Client: My target is the hydrogenase maturation factor HypA from Actinomycetes: MHEVALSQQLARVVARGAAGREVLSVQVEVGHLRQVVPEALRFAWSAVRKNTLQGPAELHITEIPAVIVCQECHAQTQLGEYLDFRCGQCSSREVETISGEEFRVVSIDVTPERNH

My starting design is a 72-residue minibinder: QNLEWRAEMYREFKRLGMSAEDFEIFARYMERLFEESPEAGERLFEVFRETVAGGGEIAREALEDFIKERLQ

Predicted structure:
């Protein structure tokens, strides 16, 4: 996963939502399965926001854990560092992902447009 | 201990007109990051190289903001 490309994608989404207004902050959700290094994303963002947005555009990242559900025993397993796609209860590999693939802007805070 | 990233980062900081103080702050953070997670250190260094490749005021300002906001 390339953090510079991801930050450029974020900036395009945020710019559309801001519609020319100054951006104060951006709240994003990033799933564990996206394999993003948060500090690398934050550093890429520090440059990308200056090219594309107005305002401080502070980036707030919420990491979403990777959770799988077993199709055999229905247990849910939160995946750790090694991304072992196996049920923690019965070791079955018949699993489906229910979270951890997120990459989205949840909200942005912008300055209001002036009346008049 | 791989010093290649440190030497490259120093040259880029000098090219961008960054202070020696800012370099040391970022370098100490990078050393800690590499110790904790070599993969994370490599990823941040790759992004550093890509971000500063064009040089100029935006790259310098991005470094200054990152150091101020995240490392101090």
């Amino acid at each position: 996963m390339h953090e510079v490309a991801l930050s450029q994608q974020l900036a395009r989404v945020v710019a559309r939502g801001a519609a020319g207004r100054e951006v104060l902050s951006v709240q994003v959700e990033v799933g564990h399965l996206r394999q993003v290094v948060p500090e690398a994303l934050r550093f890429a963002w520090s440059a990308v926001r200056k090219n594309t947005l107005q305002g401080p555009a502070e980036l707030h990242i919420t990491e979403i854990p990777a959770v799988i559900v077993c199709q055999e025993c229905h247990a849910q397993t939160q995946l750790g560092e090694y991304l072992d796609f196996r049920c923690g209860q019965c070791s079955s590999r018949e699993v489906e992902t229910i979270s951890g693939e997120e990459f989205r802007v949840v909200s942005i805070d912008v300055t209001p447009e002036r009346n008049h | 201990q791989n010093l290649e990233w440190r030497a490259e980062m120093y040259r880029e900081f000098k090219r961008l007109g960054m202070s020696a103080e800012d370099f040391e702050i970022f370098a100490r953070y990078m050393e800690r990051l590499f110790e904790e997670s070599p993969e994370a250190g490599e990823r941040l260094f790759e992004v550093f190289r890509e971000t500063v490749a064009g040089g100029g005021e935006i790259a310098r300002e991005a470094l200054e903001d990152f150091i101020k906001e995240r490392l101090q």

Where do they meet?

Consultant: Binder helices 3 and 4 surround target Phe43 with nonpolar side chains. Around this patch, the target's Glu3, Glu39, Arg49 and Lys50 form salt bridges with the binder. All structures and binding outcomes here are computed predictions, with no experimental measurement behind them.

Client: What about alanine in place of Arg43 and leucine in place of Ala62? The arginine touches target Glu3, Gln35 and Val37; the alanine, Ser46 and Ala47.

Consultant: Predicted binding is about level, so the starting design remains the current lead. Ala43 keeps only target Val37, while Leu62 adds Phe43 and Lys50. Extra packing may offset the lost polar contacts.

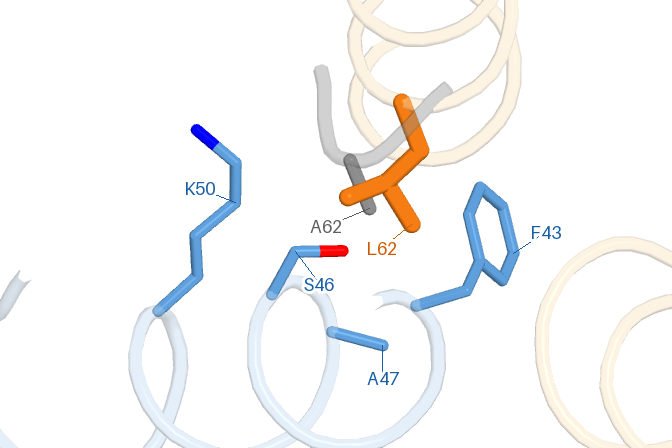
Leucine (orange) in place of Ala62 (gray), with target Phe43, Ser46, Ala47 and Lys50 (blue). Dashes in these pictures mark polar contacts in a single prediction; only those that persist from model to model count as bonds in the text.

Client: And aspartate in place of that Arg43, with tyrosine in place of Asp65, which pairs with target Arg49 and Lys50?

Consultant: This candidate ranks lower. It has no reliable placement, possibly because both edits remove salt bridges.

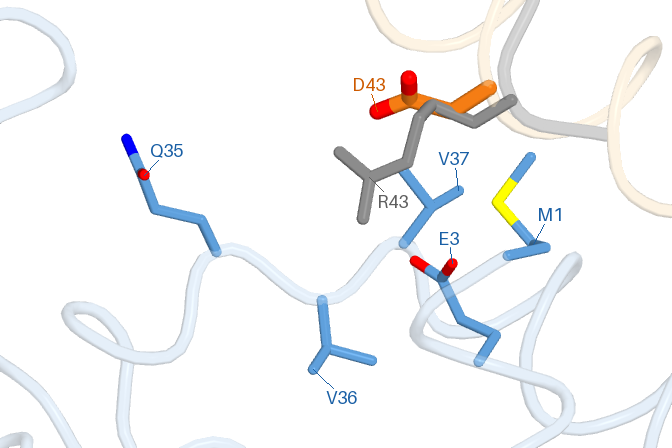
Aspartate in place of Arg43, with target Glu3, Gln35 and Val37.

Client: Take glutamate in place of Ala20, which has no lasting target contact, and isoleucine in place of Leu63, against target Phe43.

Consultant: Predicted binding is far stronger, making this the current lead. Ile63 keeps target Phe43, binder Phe26 joins it, and Glu20 stays off the interface. Isoleucine's branching may reshape the pocket, though the edits aren't separated.

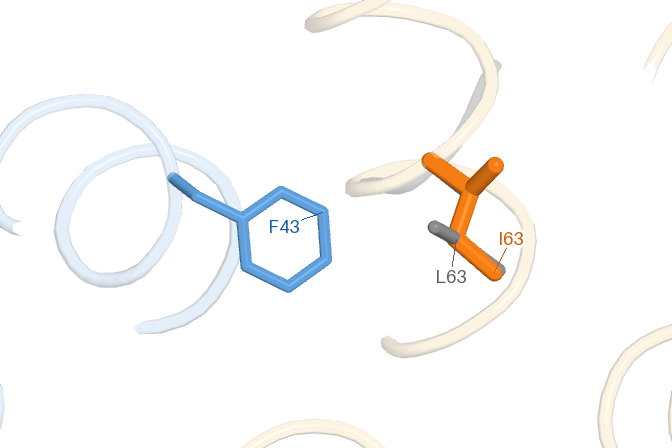
Isoleucine in place of Leu63, with target Phe43.

Client: What of lysine in place of that Phe26, and glutamate in place of Arg43, target Glu3's partner?

Consultant: It comes out far behind in the prediction, with no dependable pose. Charge beside target Phe43 and an acid facing Glu3 are both plausible causes.

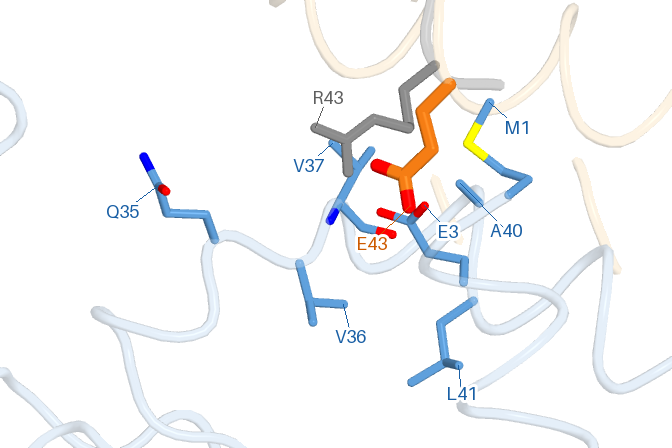
Glutamate in place of Arg43, overlaid on the earlier pose, with target Glu3, Gln35 and Val37.

Client: Suppose lysine goes in place of the same Arg43, and histidine in place of Ile58, which touches target Ala47?

Consultant: The predicted effect is negative. Lys43 keeps the salt bridge but loses the hydrogen bond to target Gln35's backbone; His58 meets target Lys50 and Asn51. Those polar neighbours may compensate poorly for Ala47.

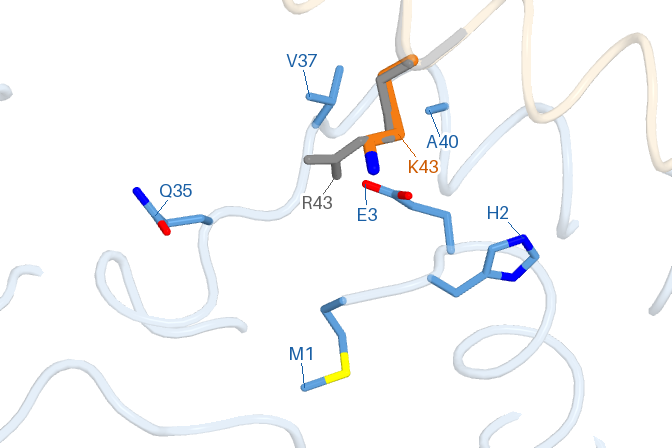
Lysine in place of Arg43, with target Glu3, Gln35 and Val37.

Client: How about histidine in place of Arg43, plus phenylalanine in place of Leu44, which lies against target Ala40 and Phe43?

Consultant: This ranks higher and becomes the current lead. His43 hydrogen-bonds to target Glu3, and Phe44 adds target Glu39 to leucine's contacts. The ring may fill the space better, but either edit could contribute.

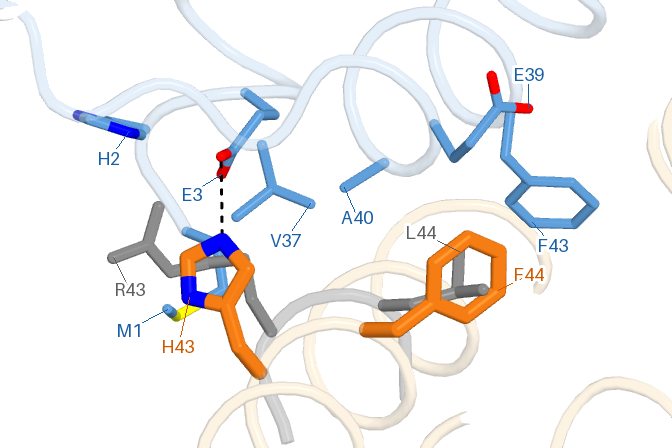
Histidine in place of Arg43 and phenylalanine in place of Leu44, with target Glu3, Glu39 and Phe43.

Client: And aspartate in place of Glu69, with tyrosine in place of Arg70? The originals pair with target Arg49 and Glu39, respectively.

Consultant: Predicted binding is weaker. Both salt bridges disappear, probably because aspartate is too short and tyrosine uncharged.

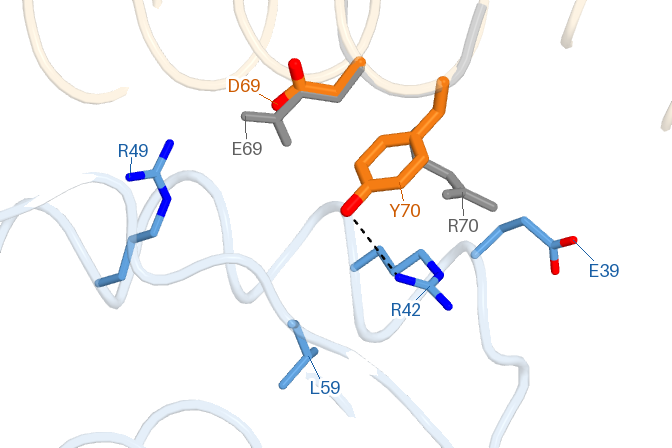
Aspartate in place of Glu69 and tyrosine in place of Arg70, with target Glu39, Arg42 and Arg49.

Client: Consider lysine in place of that Arg70, and glutamine in place of Glu61, which pairs with target Lys50.

Consultant: It comes out behind in the prediction. Lys70 holds target Glu39 but leaves Arg42. Gln61 cannot form a salt bridge and binder Glu69 loses its own, which may explain the decline.

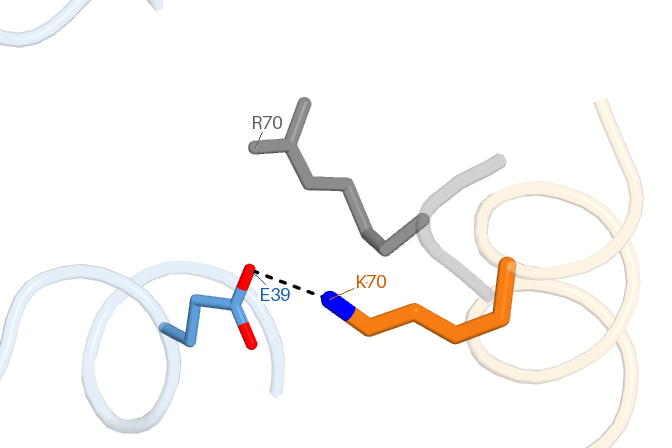
Lysine in place of Arg70, with target Glu39 and the old binder overlaid on the new pose.

Client: What about arginine in place of Ala7, off the interface, and threonine in place of Val47, which touches target Met1, Glu3 and Ala40?

Consultant: The ranking hardly moves, and neither edit is kept. Thr47 retains only target Ala40, while Arg7 finds no partner. A similarly sized polar residue seems tolerable at binder position 47.

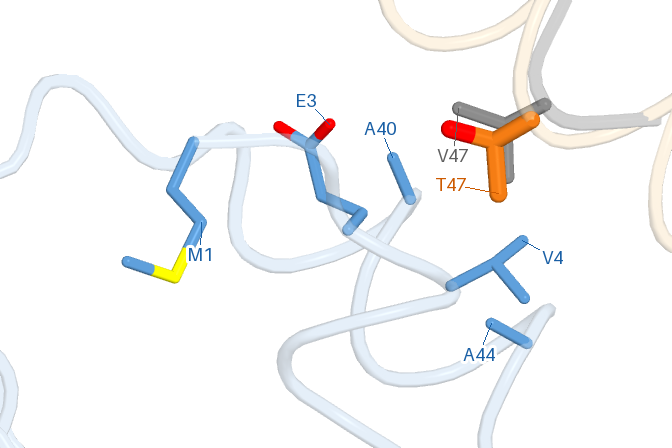
Threonine in place of Val47, with target Met1, Glu3 and Ala40.

Client: And methionine in place of Phe66, against target Phe43, with histidine in place of Arg70, target Glu39's partner?

Consultant: The predicted effect is strongly negative. Met66 touches target Glu39 and Phe43, but binder positions 61, 69 and 70 lose their salt bridges, suggesting helix 4 sits less well.

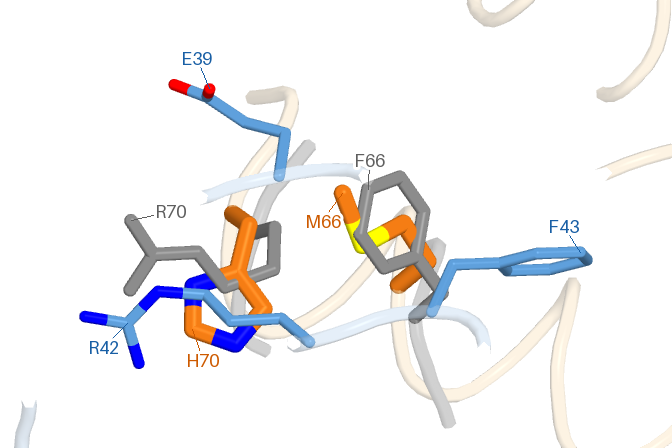
Methionine in place of Phe66 and histidine in place of Arg70, with target Glu39, Arg42 and Phe43.

Client: Take glutamine in place of that arginine, and isoleucine in place of Phe48, another neighbour of target Phe43.

Consultant: This ranks far lower. Gln70 makes no lasting contact, while Ile48 still touches target Phe43. Losing the salt bridge and the aromatic ring may both matter.

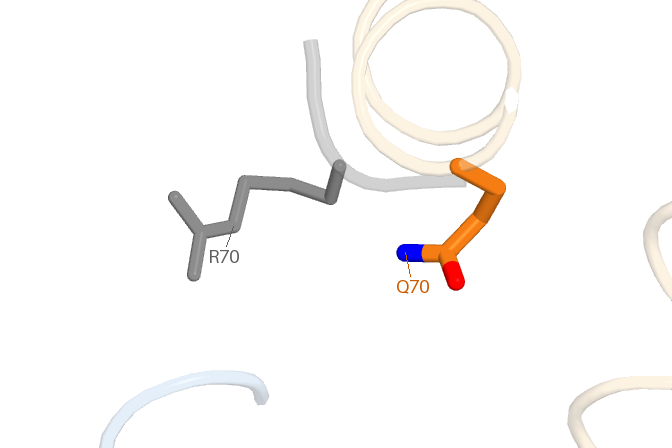
Glutamine in place of Arg70, the old binder overlaid on the new pose, with no target residue near enough to draw.

Client: What of tyrosine in place of His43, beside target Met1, Glu3 and Val37, and threonine in place of Phe66, on target Phe43?

Consultant: Predicted binding is far weaker. Tyr43 still hydrogen-bonds to target Glu3 and Thr66 touches Phe43, but binder Glu69 and Arg70 lose their salt bridges. Small threonine may support helix 4 poorly.

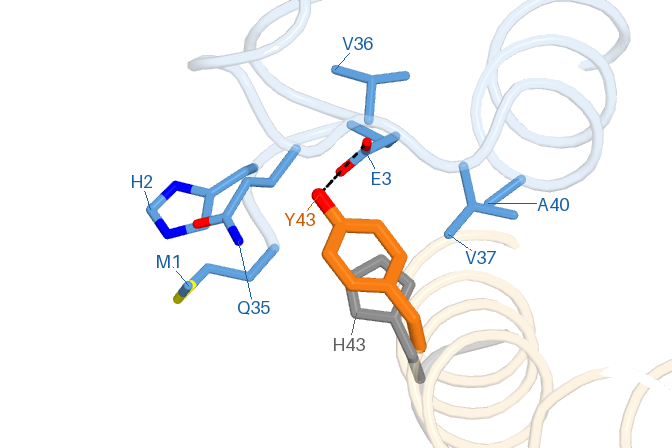
Tyrosine in place of His43, with target Glu3, Val37 and Ala40.

Client: How about tryptophan in place of Phe44, on target Glu39, Ala40 and Phe43, and isoleucine in place of Glu50, which touches target Val4 and hydrogen-bonds to Met1's backbone?

Consultant: The pair is predicted to weaken binding greatly. Trp44 keeps the same neighbours, Ile50 loses the hydrogen bond, and binder Phe26 and Val52 leave target Phe43. Tryptophan may crowd the pocket.

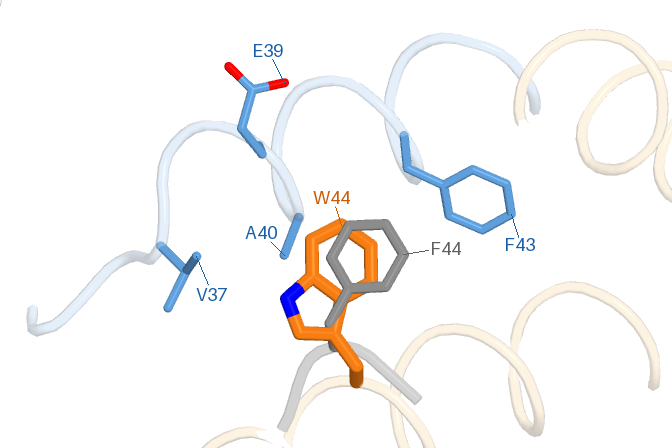
Tryptophan in place of Phe44, with target Glu39, Ala40 and Phe43.

Client: And tyrosine in place of the binder's Glu39, which has no stable contact, with isoleucine in place of Thr51, on target Phe43?

Consultant: It comes out ahead in the prediction and becomes the current lead. Tyr39 hydrogen-bonds to target Gln35's backbone and rests on Val37; Ile51 adds target Ala47. Both plausibly extend the nonpolar contact.

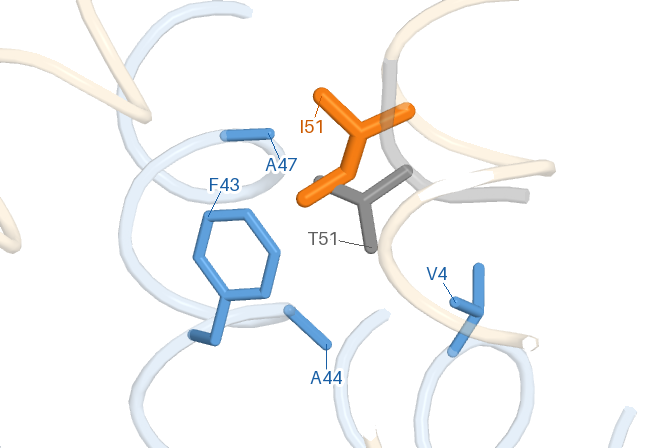
Isoleucine in place of Thr51, with target Phe43 and Ala47.

Client: Consider arginine in place of Glu36, without a target partner, and arginine in place of His43, now touching target Glu3 and Val37.

Consultant: Predicted binding is similar, so the current lead stays. Arg43 pairs with target Glu3. Arg36 gains target Glu39 as binder Arg70 loses it, perhaps an even trade.

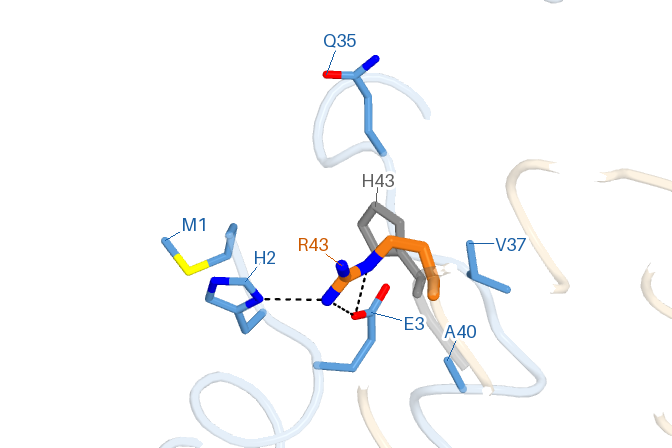
Arginine in place of His43, with target Glu3 and Val37.

Client: What about aspartate in place of that histidine, and tyrosine in place of Ala62, against target Ser46 and Ala47?

Consultant: This candidate ranks far lower. Asp43 sits near target Glu3, probably repelling it. Tyr62 reaches target Lys50 and Asn51, but its bulk may explain why binder Ile58, Glu61 and Asp65 lose contacts.

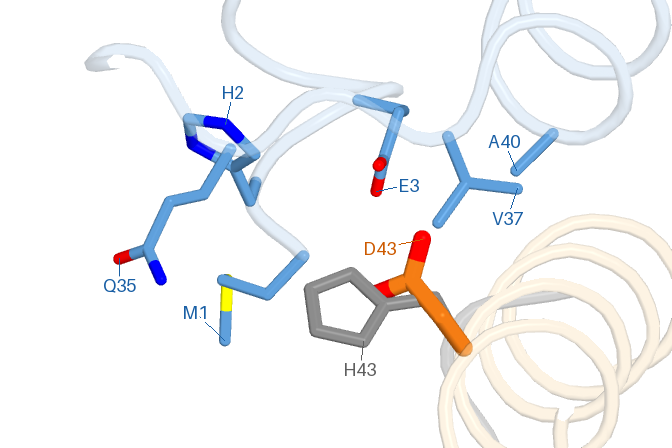
Aspartate in place of His43, with target Glu3 and Val37.

Client: And lysine in place of Ile25, off the interface, with arginine in place of the same His43?

Consultant: The predicted effect is negligible, and neither is kept. Lys25 finds no partner; Arg43's salt bridge to target Glu3 seems worth about as much as histidine's hydrogen bond.

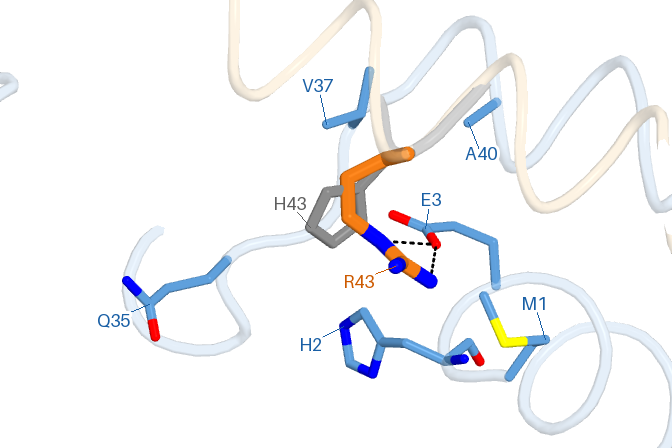
Arginine in place of His43, with target Glu3, Gln35 and Val37.

Client: Suppose arginine in place of His43 comes with alanine in place of Glu4, also off the interface?

Consultant: It ranks about level, leaving the current lead unchanged. Ala4 makes no steady contact, and Arg43 again pairs with target Glu3. This hints that the earlier gain owed more to Phe44 than His43.

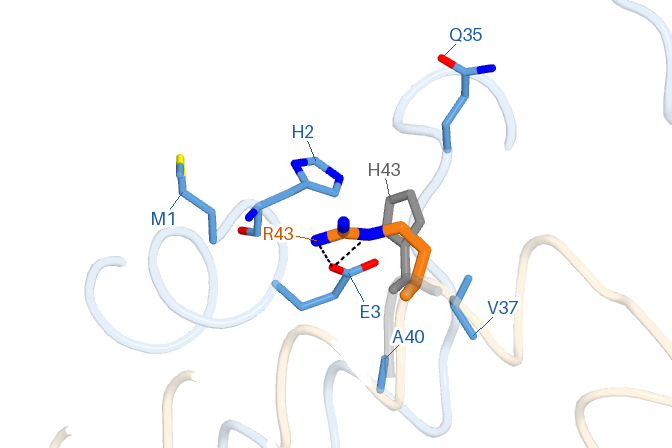
Arginine in place of His43, with target Met1, Glu3 and Val37.

Client: What of tyrosine in place of Glu50, on target Met1 and Val4, and asparagine in place of Arg70, which meets target Glu39 and Arg42?

Consultant: Predicted binding barely changes, and the edits aren't carried forward. Asn70 only grazes target Arg42, while Tyr50 keeps its neighbours and hydrogen-bonds to target Gln8, possibly offsetting the lost salt bridge.

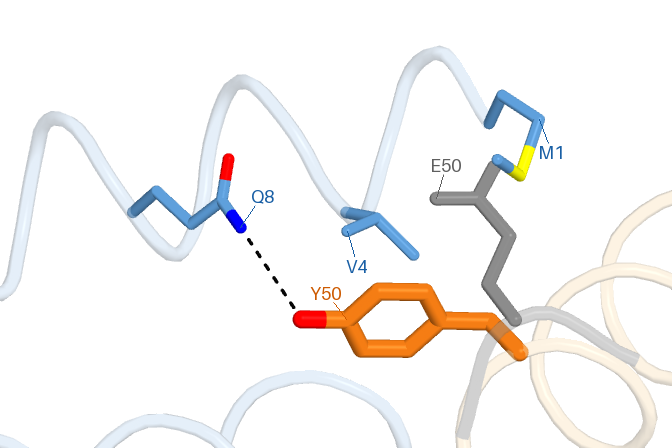
Tyrosine in place of Glu50, with target Met1, Val4 and Gln8.

Client: Which design is best overall?

Consultant: The current lead, which ranks far higher than the start: QNLEWRAEMYREFKRLGMSEEDFEIFARYMERLFEESPYAGEHFFEVFREIVAGGGEIAREAIEDFIKERLQ

It carries Glu20, Tyr39, His43, Phe44, Ile51 and Ile63.

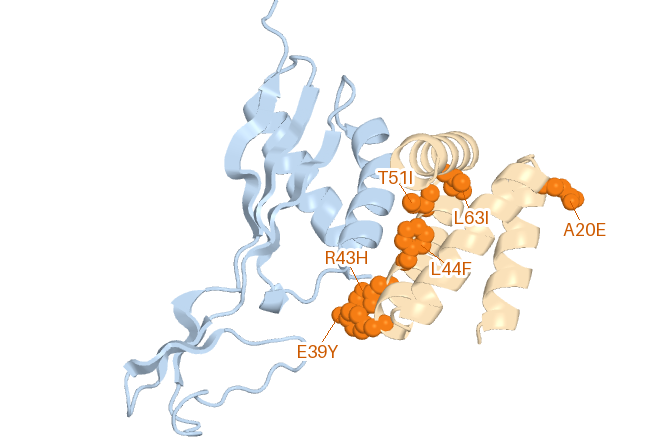
The final complex, target pale blue and binder pale orange, with changed side chains as orange spheres.

Client: So what does this target want?

Consultant: The predictions favor a snug nonpolar pocket around target Phe43: phenylalanine at binder positions 26, 44, 48 and 66, and isoleucine at 51 and 63. Nearby, they favor Tyr39 against target Gln35 and Val37, and histidine or arginine at 43 facing target Glu3. Along helix 4, they favor Asp65 and Glu69 opposite target Arg49 and Lys50, and Arg70 opposite target Glu39, though gains elsewhere may cover its loss.

Since the edits come in pairs, individual blame is an inference. Still, the predictions argue against an acid at binder position 43, charge at 26, tryptophan at 44, tyrosine at 62, and removing the rings at 48 or 66.